# A helical minibinder against a bacterial DUF4180 protein

A phenylalanine sits between an aspartate and a glutamate on one helix of the target, a bacterial DUF4180 domain-containing protein. Its ring offers a nonpolar surface amid charged neighbours.

Target sequence: MNITVNEKDGSRVAVISSDSLIIKNVDDALDLLADVHYNHGCDKMLVRKENIVEDFFELSTRLAGEILQKYTNYQMAIAIVGEFGSYNSKSLNDFIYECNQGKKIVFRSTEEEALEALHSID

Starting binder, 70 residues: MSARDRERRRRELIKFLQAAVRGYFEIAEIYDNLSKGASGEDKEFHDAEARRQVEEMKAVYARLVEAVNQ

Folding the sequences together gives this model.
């Protein structure tokens, strides 16, 4: 796992890069949050869909709800980069739409769009 | 630990608990909005998730009230 910091006008985003799964459960998500915050000084992160276990994108597992609730409580903004239409899930599409109406939990198709969204947070 | 240190820790705890309460409300609102657009088992799931967030929030809120009243 490699973490690089993208910085724009004082805004700092931790960009997560890996060939493997990083977030497999709530504990992994909290470990990543702590690393991003304490070791990289970031309260914003960008993660690729491929680094997150597929159960996250099945809402009935409750994994997305629990992880994102913790991130919101700890004020960690997250962008998830990938293609999400292939899941063919109304519930997931609606969840993504609702998250994207806010600023702290965003889903984007490209890293550039995700960085733009994260850097727009105050 | 000094009185100044105890008061600083109390204020930091209050700020954290306030953020946590807001976090539970924000996630509950997402599920509430999903419920408005759903039916059947999906609606029941979203309603249950929204209720879970509110129930967890109540425990955090009680801690917040306690910290504020110290």
């Amino acid at each position: 796992m490699n973490i690089t910091v993208n910085e724009k006008d004082g805004s700092r985003v931790a960009v997560i890069s890996s060939d493997s799964l990083i977030i497999k459960n709530v504990d992994d998500a909290l470990d990543l949050l702590a690393d991003v915050h304490y070791n990289h000084g970031c309260d914003k992160m960008l993660v690729r869909k491929e680094n997150i276990v597929e159960d996250f994108f099945e809402l009935s597992t409750r994994l997305a709800g629990e992880i994102l609730q913790k991130y919101t409580n700890y004020q960690m903004a997250i962008a998830i980069v990938g293609e999400f239409g292939s899941y063919n899930s109304k519930s997931l599409n609606d969840f993504i739409y609702e998250c994207n109406q806010g600023k702290k939990i965003v889903f984007r198709s490209t890293e550039e769009e995700a960085l733009e969204a994260l850097h727009s947070i105050d | 630990m000094s009185a100044r240190d105890r008061e600083r820790r109390r204020r930091e705890l209050i700020k954290f608990l306030q953020a946590a309460v807001r976090g539970y409300f924000e996630i509950a609102e997402i599920y509430d909005n999903l419920s408005k657009g759903a039916s059947g088992e999906d609606k029941e799931f979203h309603d249950a998730e929204a209720r879970r967030q509110v129930e967890e929030m109540k425990a955090v809120y009680a801690r917040l009230v306690e910290a504020v009243n110290q």

Every structure and every effect on binding described here is computed, not measured.

The binder's first helix runs from target Tyr74, past Gln69 and that phenylalanine, Phe95, to Lys90. Its second helix meets target Leu59 and Arg62. Each trial mutates the reference, the best design so far, and is compared with it.

## Trial 1: Ala20Gln, His46Phe

With Ala20Gln and His46Phe, predicted binding is improved. On the second helix, histidine only grazes target Ser91, whereas phenylalanine rests against target Leu59, a natural hydrophobic partner. Position 20 meets target Asn73 either way, so the ring is the likelier contributor, although neither mutation is tested alone. Both are carried forward.

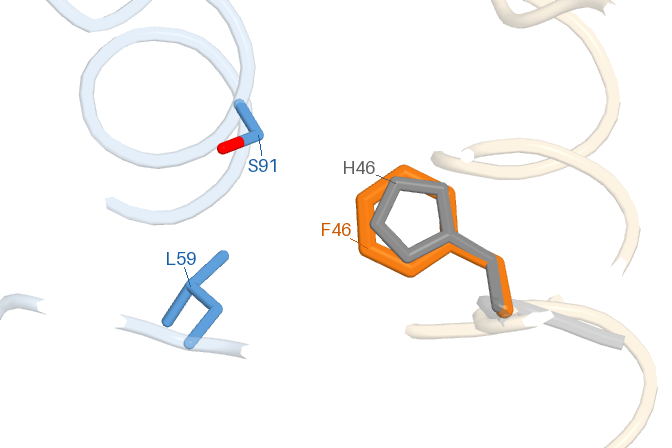
His46Phe beside Leu59 and Ser91, with the old side chain gray, the new one orange and target residues blue. Here and below, any dashes link polar atoms that lie close in one sampled model; a bond that most other predictions lack is treated as absent in the text.

## Trial 2: Ile27Phe, Leu34Ala, Gln53Glu

Ile27Phe, Leu34Ala and Gln53Glu make the modelled interaction stronger and enter the reference. Midway along the first helix, Ile27 contacts target Gln69; phenylalanine also reaches Leu68, Thr72, Phe95 and Ile105, plausibly filling a largely nonpolar hollow. Ala34 gives up leucine's packing against target Asp94, Phe95 and Glu98, while position 53 stays marginal. Binder Gly23 gains a backbone hydrogen bond to target Gln69.

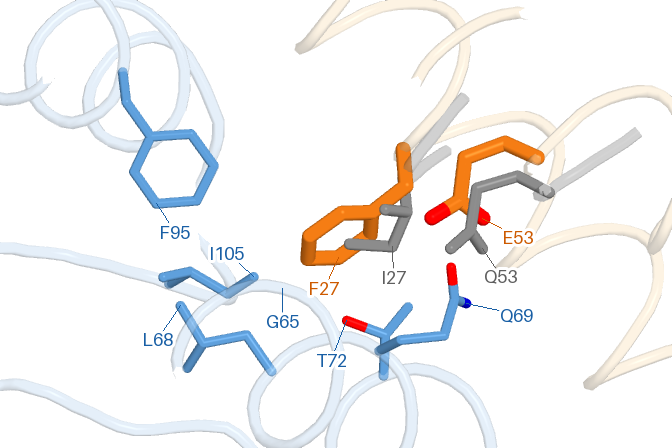
Ile27Phe and Gln53Glu with target Leu68, Gln69, Thr72, Phe95 and Ile105.

## Trial 3: Ala34Gly, Ala38Thr, Asp42Pro

Ala34Gly, Ala38Thr and Asp42Pro cause predicted affinity to fall sharply. Asp42 normally lies against target Ser91, but the variant cannot be placed reliably, so its contacts are unknown. Glycine and proline both tend to destabilize helices and may loosen the binder on either side of its connecting loop.

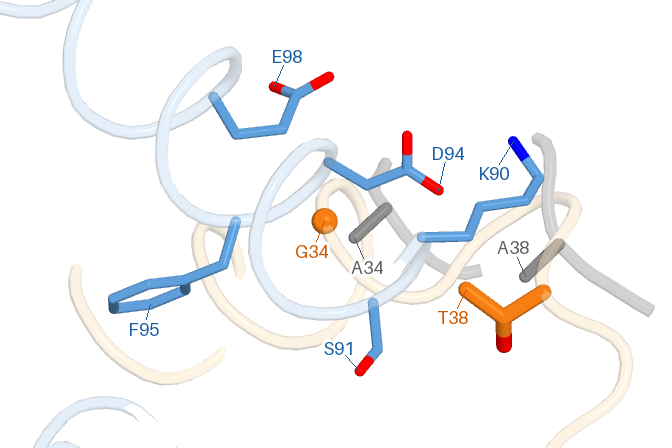
Ala34Gly and Ala38Thr near target Lys90, Asp94 and Glu98.

## Trial 4: Gly37Gln, Phe46His, Arg52Tyr

Combining Gly37Gln, Phe46His and Arg52Tyr makes the modelled interface deteriorate markedly. Gln37 adds a hydrogen bond to target Glu98, and Tyr52 removes a positive charge beside target Arg62. His46, however, loses phenylalanine's contacts with target Leu59 and Asp94, which may outweigh both apparent gains.

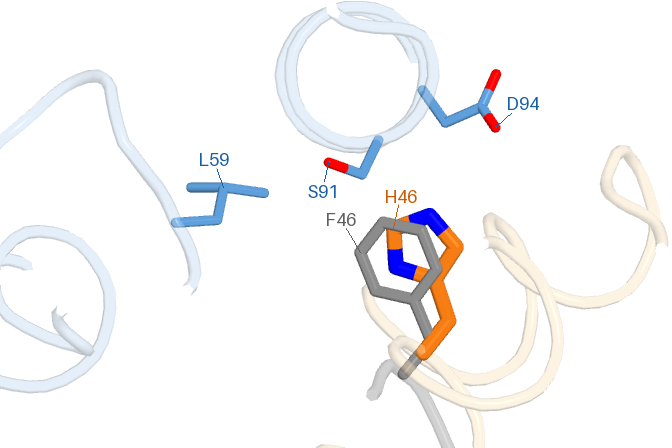
Phe46His beside target Leu59, Ser91 and Asp94.

## Trial 5: Tyr24Phe, Phe27Tyr, Ile30Val, Glu53Met

The variant with Tyr24Phe, Phe27Tyr, Ile30Val and Glu53Met is predicted to bind much more weakly. Tyr27 loses target Thr72 and Ile105, perhaps because its hydroxyl suits the hollow poorly. The shorter Val30 misses target Cys99, and the Gly23 hydrogen bond disappears. New packing by Phe24 on target Asn73 and Met53 on target Gln69 does not compensate.

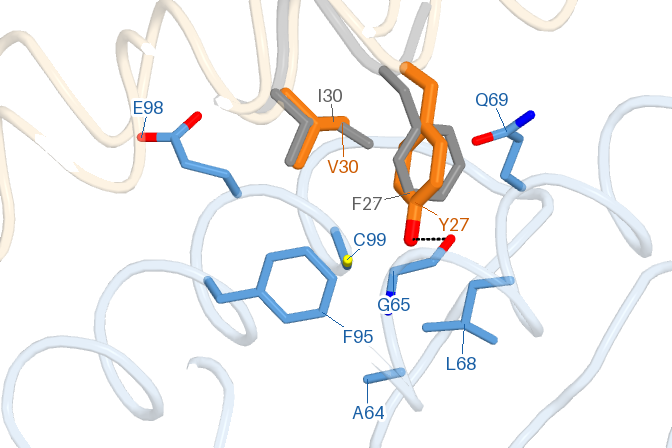
Phe27Tyr and Ile30Val with target Leu68, Gln69, Phe95 and Cys99.

## Trial 6: Tyr31Phe, Phe45Arg, Val68Ala

After Tyr31Phe, Phe45Arg and Val68Ala, predicted binding is reduced. Position 31 still meets target Phe95, but position 45 exchanges a hydrophobic partner, target Leu59, for Ser60. Binder Phe27 trades target Thr72 for Gly65 and Gly23 loses its hydrogen bond, suggesting a shifted first helix. Binder position 68 makes no lasting contact.

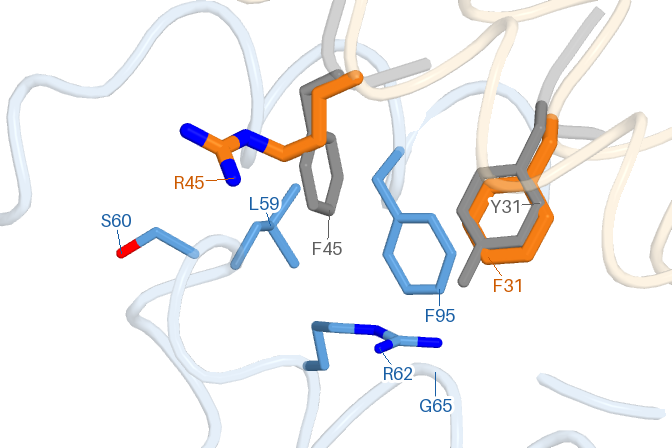
Tyr31Phe and Phe45Arg with target Leu59, Ser60 and Phe95.

## Trial 7: Gln20Tyr, Phe27Ile, Asn33Glu, Phe45Glu

Gln20Tyr, Phe27Ile, Asn33Glu and Phe45Glu leave the modelled interaction far weaker. Ile27 falls short of target Phe95 and Ile105, Glu45 abandons target Leu59, and Glu33 brings a like charge to target Glu98. Lost hydrophobic burial and added repulsion probably combine, even though Tyr20 now reaches target Tyr74.

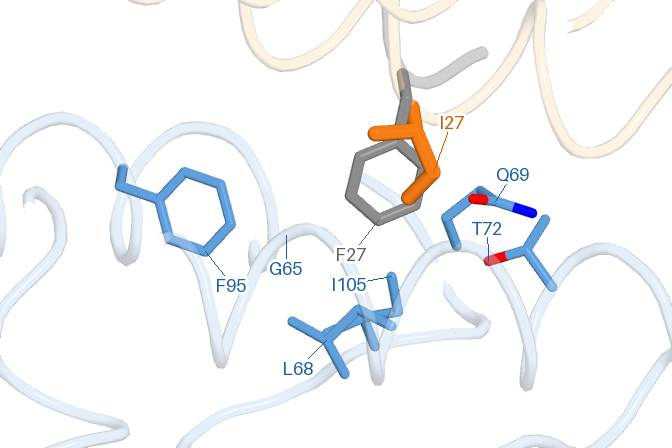
Phe27Ile with target Leu68, Thr72, Phe95 and Ile105.

## Trial 8: Gln20Ala, Tyr24Phe, Tyr31Phe

With Gln20Ala, Tyr24Phe and Tyr31Phe, predicted affinity falls. The positions keep their respective target partners, Asn73, Gln69 and Phe95, so their own contacts do not explain the result. As in trial 6, which shares Tyr31Phe, Gly23 loses its hydrogen bond and Phe27 leaves target Thr72. The Tyr31 hydroxyl may help seat the helix.

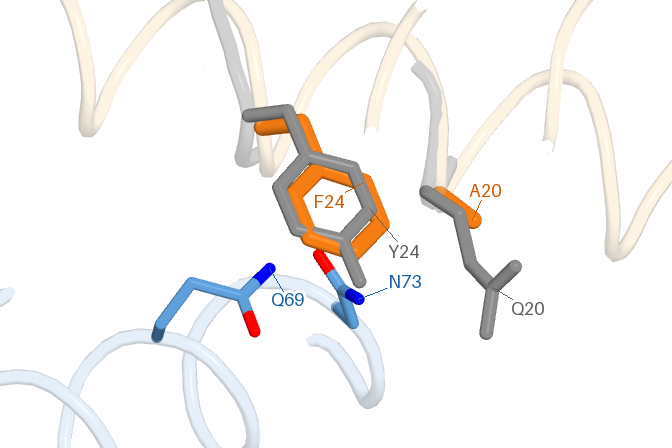
Tyr24Phe and Gln20Ala beside target Gln69 and Asn73.

## Trial 9: Gln20Ala, Glu26Ile, Glu55Ala, Val60Thr

A binder carrying Gln20Ala, Glu26Ile, Glu55Ala and Val60Thr is predicted to bind more tightly and becomes the reference. The contacts offer no clear reason: position 20 still meets target Asn73, position 26 still skims target Thr72, and binder positions 55 and 60 have no steady partner. Removing glutamates might ease repulsion from a target that is acidic overall.

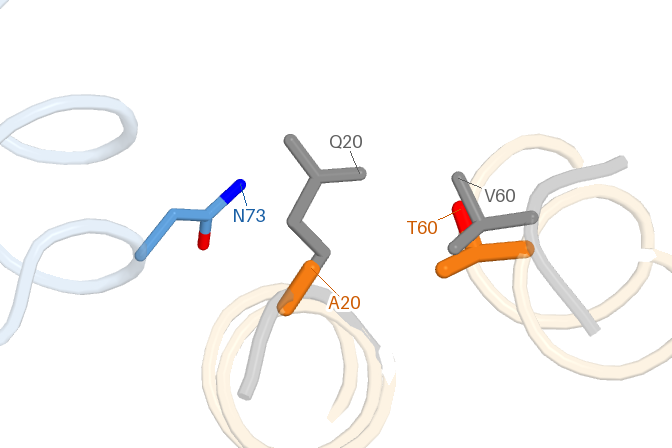
Gln20Ala and Val60Thr, shown with target Asn73.

## Trial 10: Phe16Tyr, Ile26Thr, Gly37Leu

Phe16Tyr, Ile26Thr and Gly37Leu leave predicted binding essentially unchanged, and the reference stands. Tyr16 adds target Asn73 to its contact with Tyr74, while Thr26 drifts from target Thr72. Leu37 keeps the backbone hydrogen bond to target Lys90 and gains Asp94 and Glu98, acidic partners that probably offer leucine little.

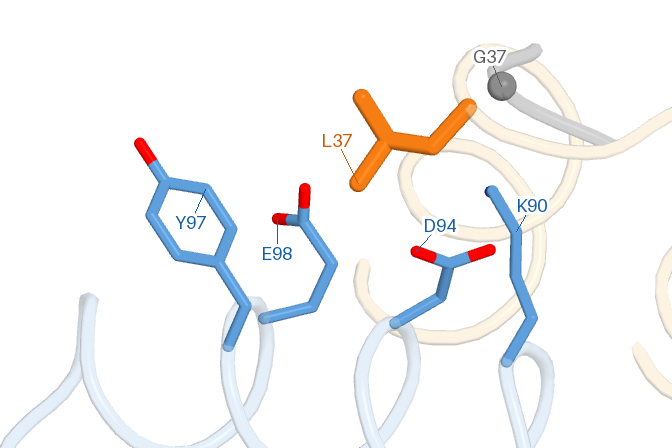
Gly37Leu near target Lys90, Asp94 and Glu98.

## Trial 11: Ala38Leu, Phe45Asp

Under Ala38Leu and Phe45Asp, the modelled interface deteriorates severely, and no dependable bound arrangement emerges. In the reference, the loop residue Ala38 merely brushes target Lys90, while Phe45 covers target Leu59. A carboxylate is a poor substitute for that ring, consistent with trial 7, though Leu38 may contribute.

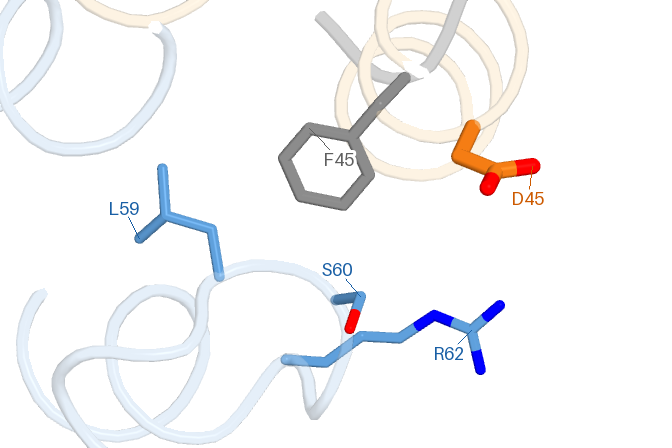
Phe45Asp with target Leu59, Ser60 and Arg62.

## Trial 12: Ala20Asp, Tyr31Lys, Asn33Arg

Ala20Asp, Tyr31Lys and Asn33Arg greatly reduce predicted binding. Lys31 scarcely reaches target Phe95, where tyrosine supplies an aromatic partner. Arg33 stays against target Glu98 but lacks the hydrogen bond that asparagine makes in the current reference. Neither that pairing of opposite charges nor a new hydrogen bond from Asp20 to target Asn73 appears to repay the losses.

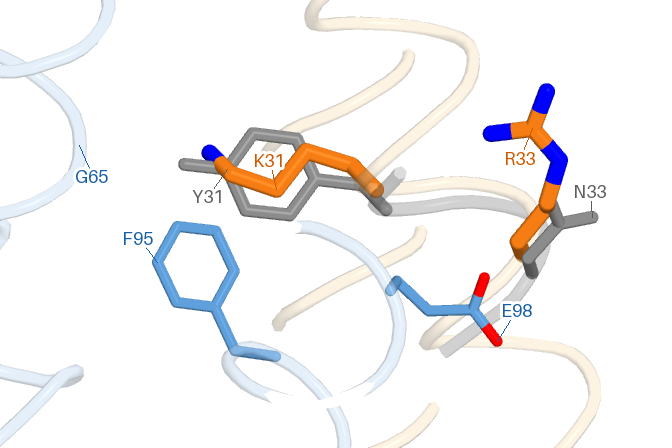
Tyr31Lys and Asn33Arg with target Gly65, Phe95 and Glu98.

## Trial 13: Ile30Lys, Asn33Tyr, Ala34Arg

When Ile30Lys, Asn33Tyr and Ala34Arg are introduced, predicted affinity falls steeply, and the binder's placement becomes uncertain. In the reference, Ile30 nestles against target Phe95, Glu98 and Cys99, and Ala34 against target Asp94. Despite the nearby acids, long charged side chains may be costly to bury here, and Tyr33 may not reproduce asparagine's hydrogen bond.

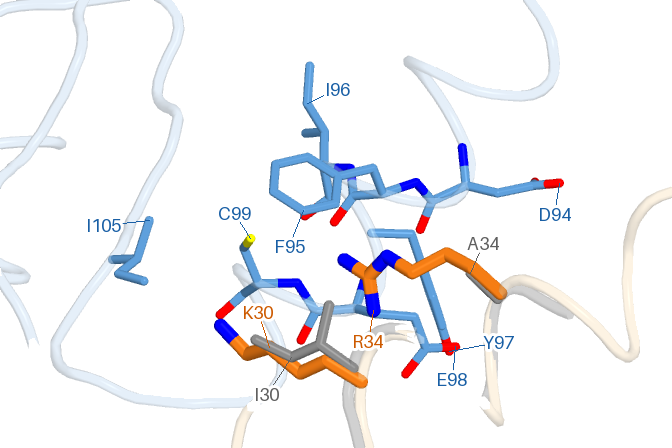
Ile30Lys and Ala34Arg, laid onto the reference pose, with target Asp94, Phe95, Glu98 and Cys99.

## Trial 14: Asn33Asp, Ala38Trp, Glu49Trp

With Asn33Asp, Ala38Trp and Glu49Trp, the modelled interaction gets much weaker. Trp38 gains packing against target Ser91 and a hydrogen bond to target Asp94. Yet Asp33 replaces a hydrogen bond to target Glu98 with a like-charge encounter, and Trp49 forfeits a salt bridge to target Arg62. Added bulk seems not to replace matched polar pairs.

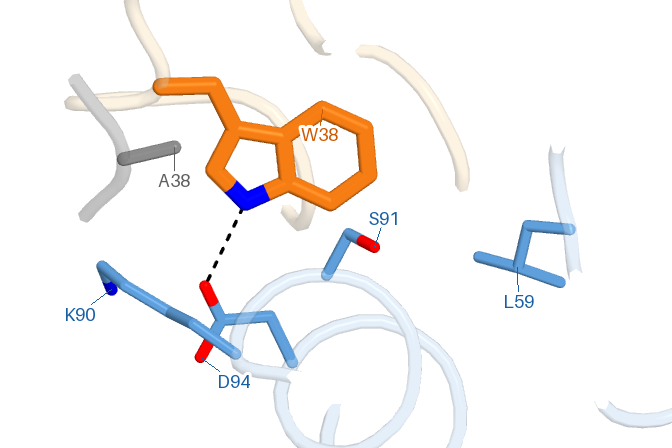
Ala38Trp beside target Lys90, Ser91 and Asp94.

## Trial 15: Ala20Thr, Arg22Lys, Ile30Glu, Phe46Gly

Ala20Thr, Arg22Lys, Ile30Glu and Phe46Gly yield a design predicted to bind far more weakly, with no trustworthy model of the complex. Judging from the reference, Glu30 would press a negative charge against target Phe95 and Glu98, and Gly46 would strip a ring from target Leu59. The other mutations look milder.

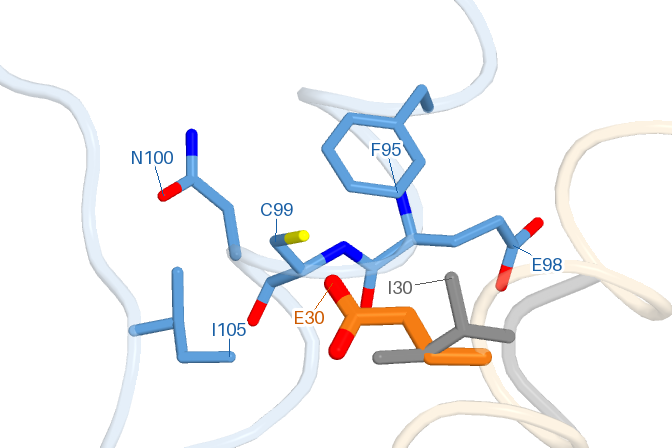
Ile30Glu, laid onto the reference pose, with target Phe95, Glu98 and Cys99.

## Trial 16: Ile26Leu, Ala34Gln

Ile26Leu and Ala34Gln reduce predicted binding. Position 26 remains peripheral. Gln34 exchanges alanine's contact with target Asp94 for Phe95 and a hydrogen bond to the Ser91 backbone. Meanwhile binder Phe27, Ile30 and Tyr31 lose target Thr72, Cys99 and Phe95, respectively, suggesting that the longer side chain displaces its neighbours.

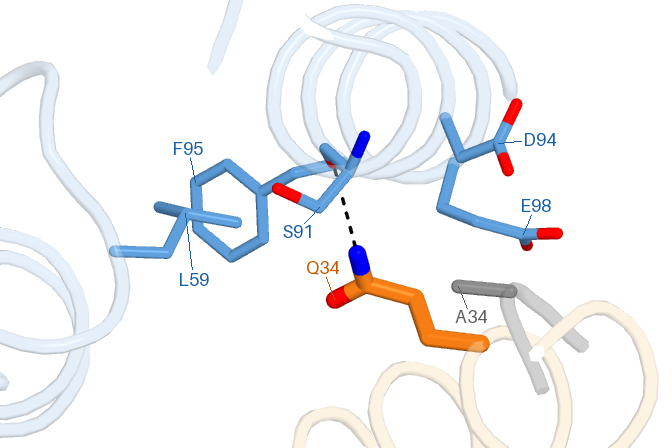
Ala34Gln with target Ser91, Asp94 and Phe95.

## Trial 17: Tyr31Leu, Arg52Met

Following Tyr31Leu and Arg52Met, predicted affinity falls substantially. Leu31 still touches target Phe95, and Met52 meets target Arg62 without repulsion, so local contacts explain little. Gly23 again loses its hydrogen bond and Phe27 its contact with target Thr72, hinting that leucine seats the helix differently from tyrosine.

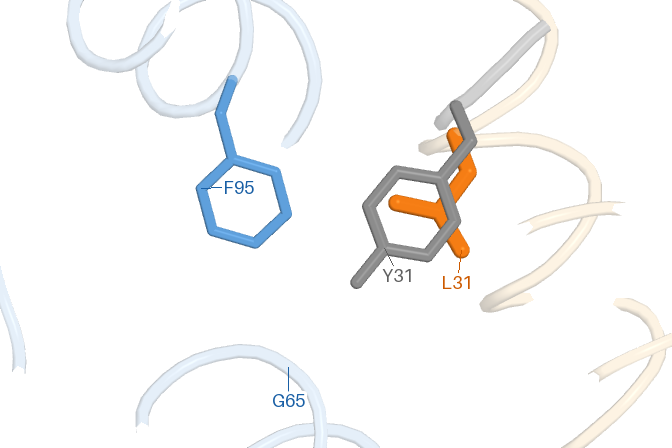
Tyr31Leu beside target Gly65 and Phe95.

## The resulting design

The best design comes from trial 9 and is predicted to bind far more tightly than the start, with a confidently modelled interface. It carries Glu26Ile, Ile27Phe, Leu34Ala, His46Phe, Gln53Glu, Glu55Ala and Val60Thr; position 20 has returned to alanine.

Final sequence: MSARDRERRRRELIKFLQAAVRGYFIFAEIYDNASKGASGEDKEFFDAEARREVAEMKATYARLVEAVNQ

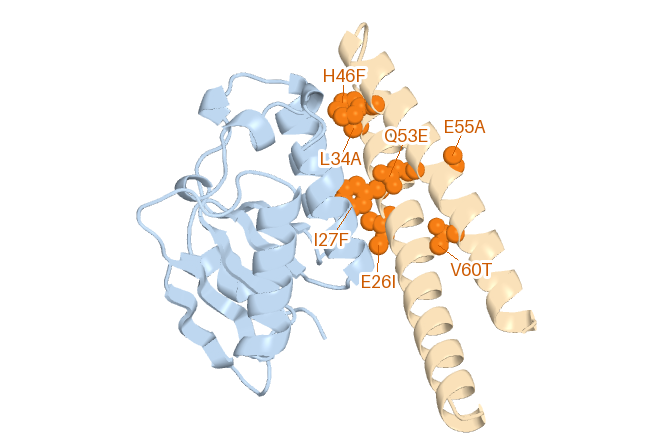
The final complex, with the target pale blue, the binder pale orange and side chains that differ from the start as orange spheres.

## What this target wants from a binder

Because the mutations come in groups, individual preferences are inferences. The predictions favor a hydrophobic centre around target Phe95, built from phenylalanine at binder position 27, isoleucine at 30 and tyrosine at 31, with a small alanine at 34. On the second helix, they favor phenylalanines at 45 and 46 against target Leu59.

Around this centre, the preferred model pairs binder Asn33 with target Glu98 and binder Glu49 with target Arg62, while Gly23 and Gly37 make backbone hydrogen bonds to target Gln69 and Lys90. Binder positions 16, 26 and 37 appear to tolerate some variation.

The predictions disfavor charges at binder positions 30, 31 and 45, acids at 33, and helix-breaking substitutions near the loop. They also weigh against new contacts that come at the cost of the Gly23 hydrogen bond or the fit of Phe27.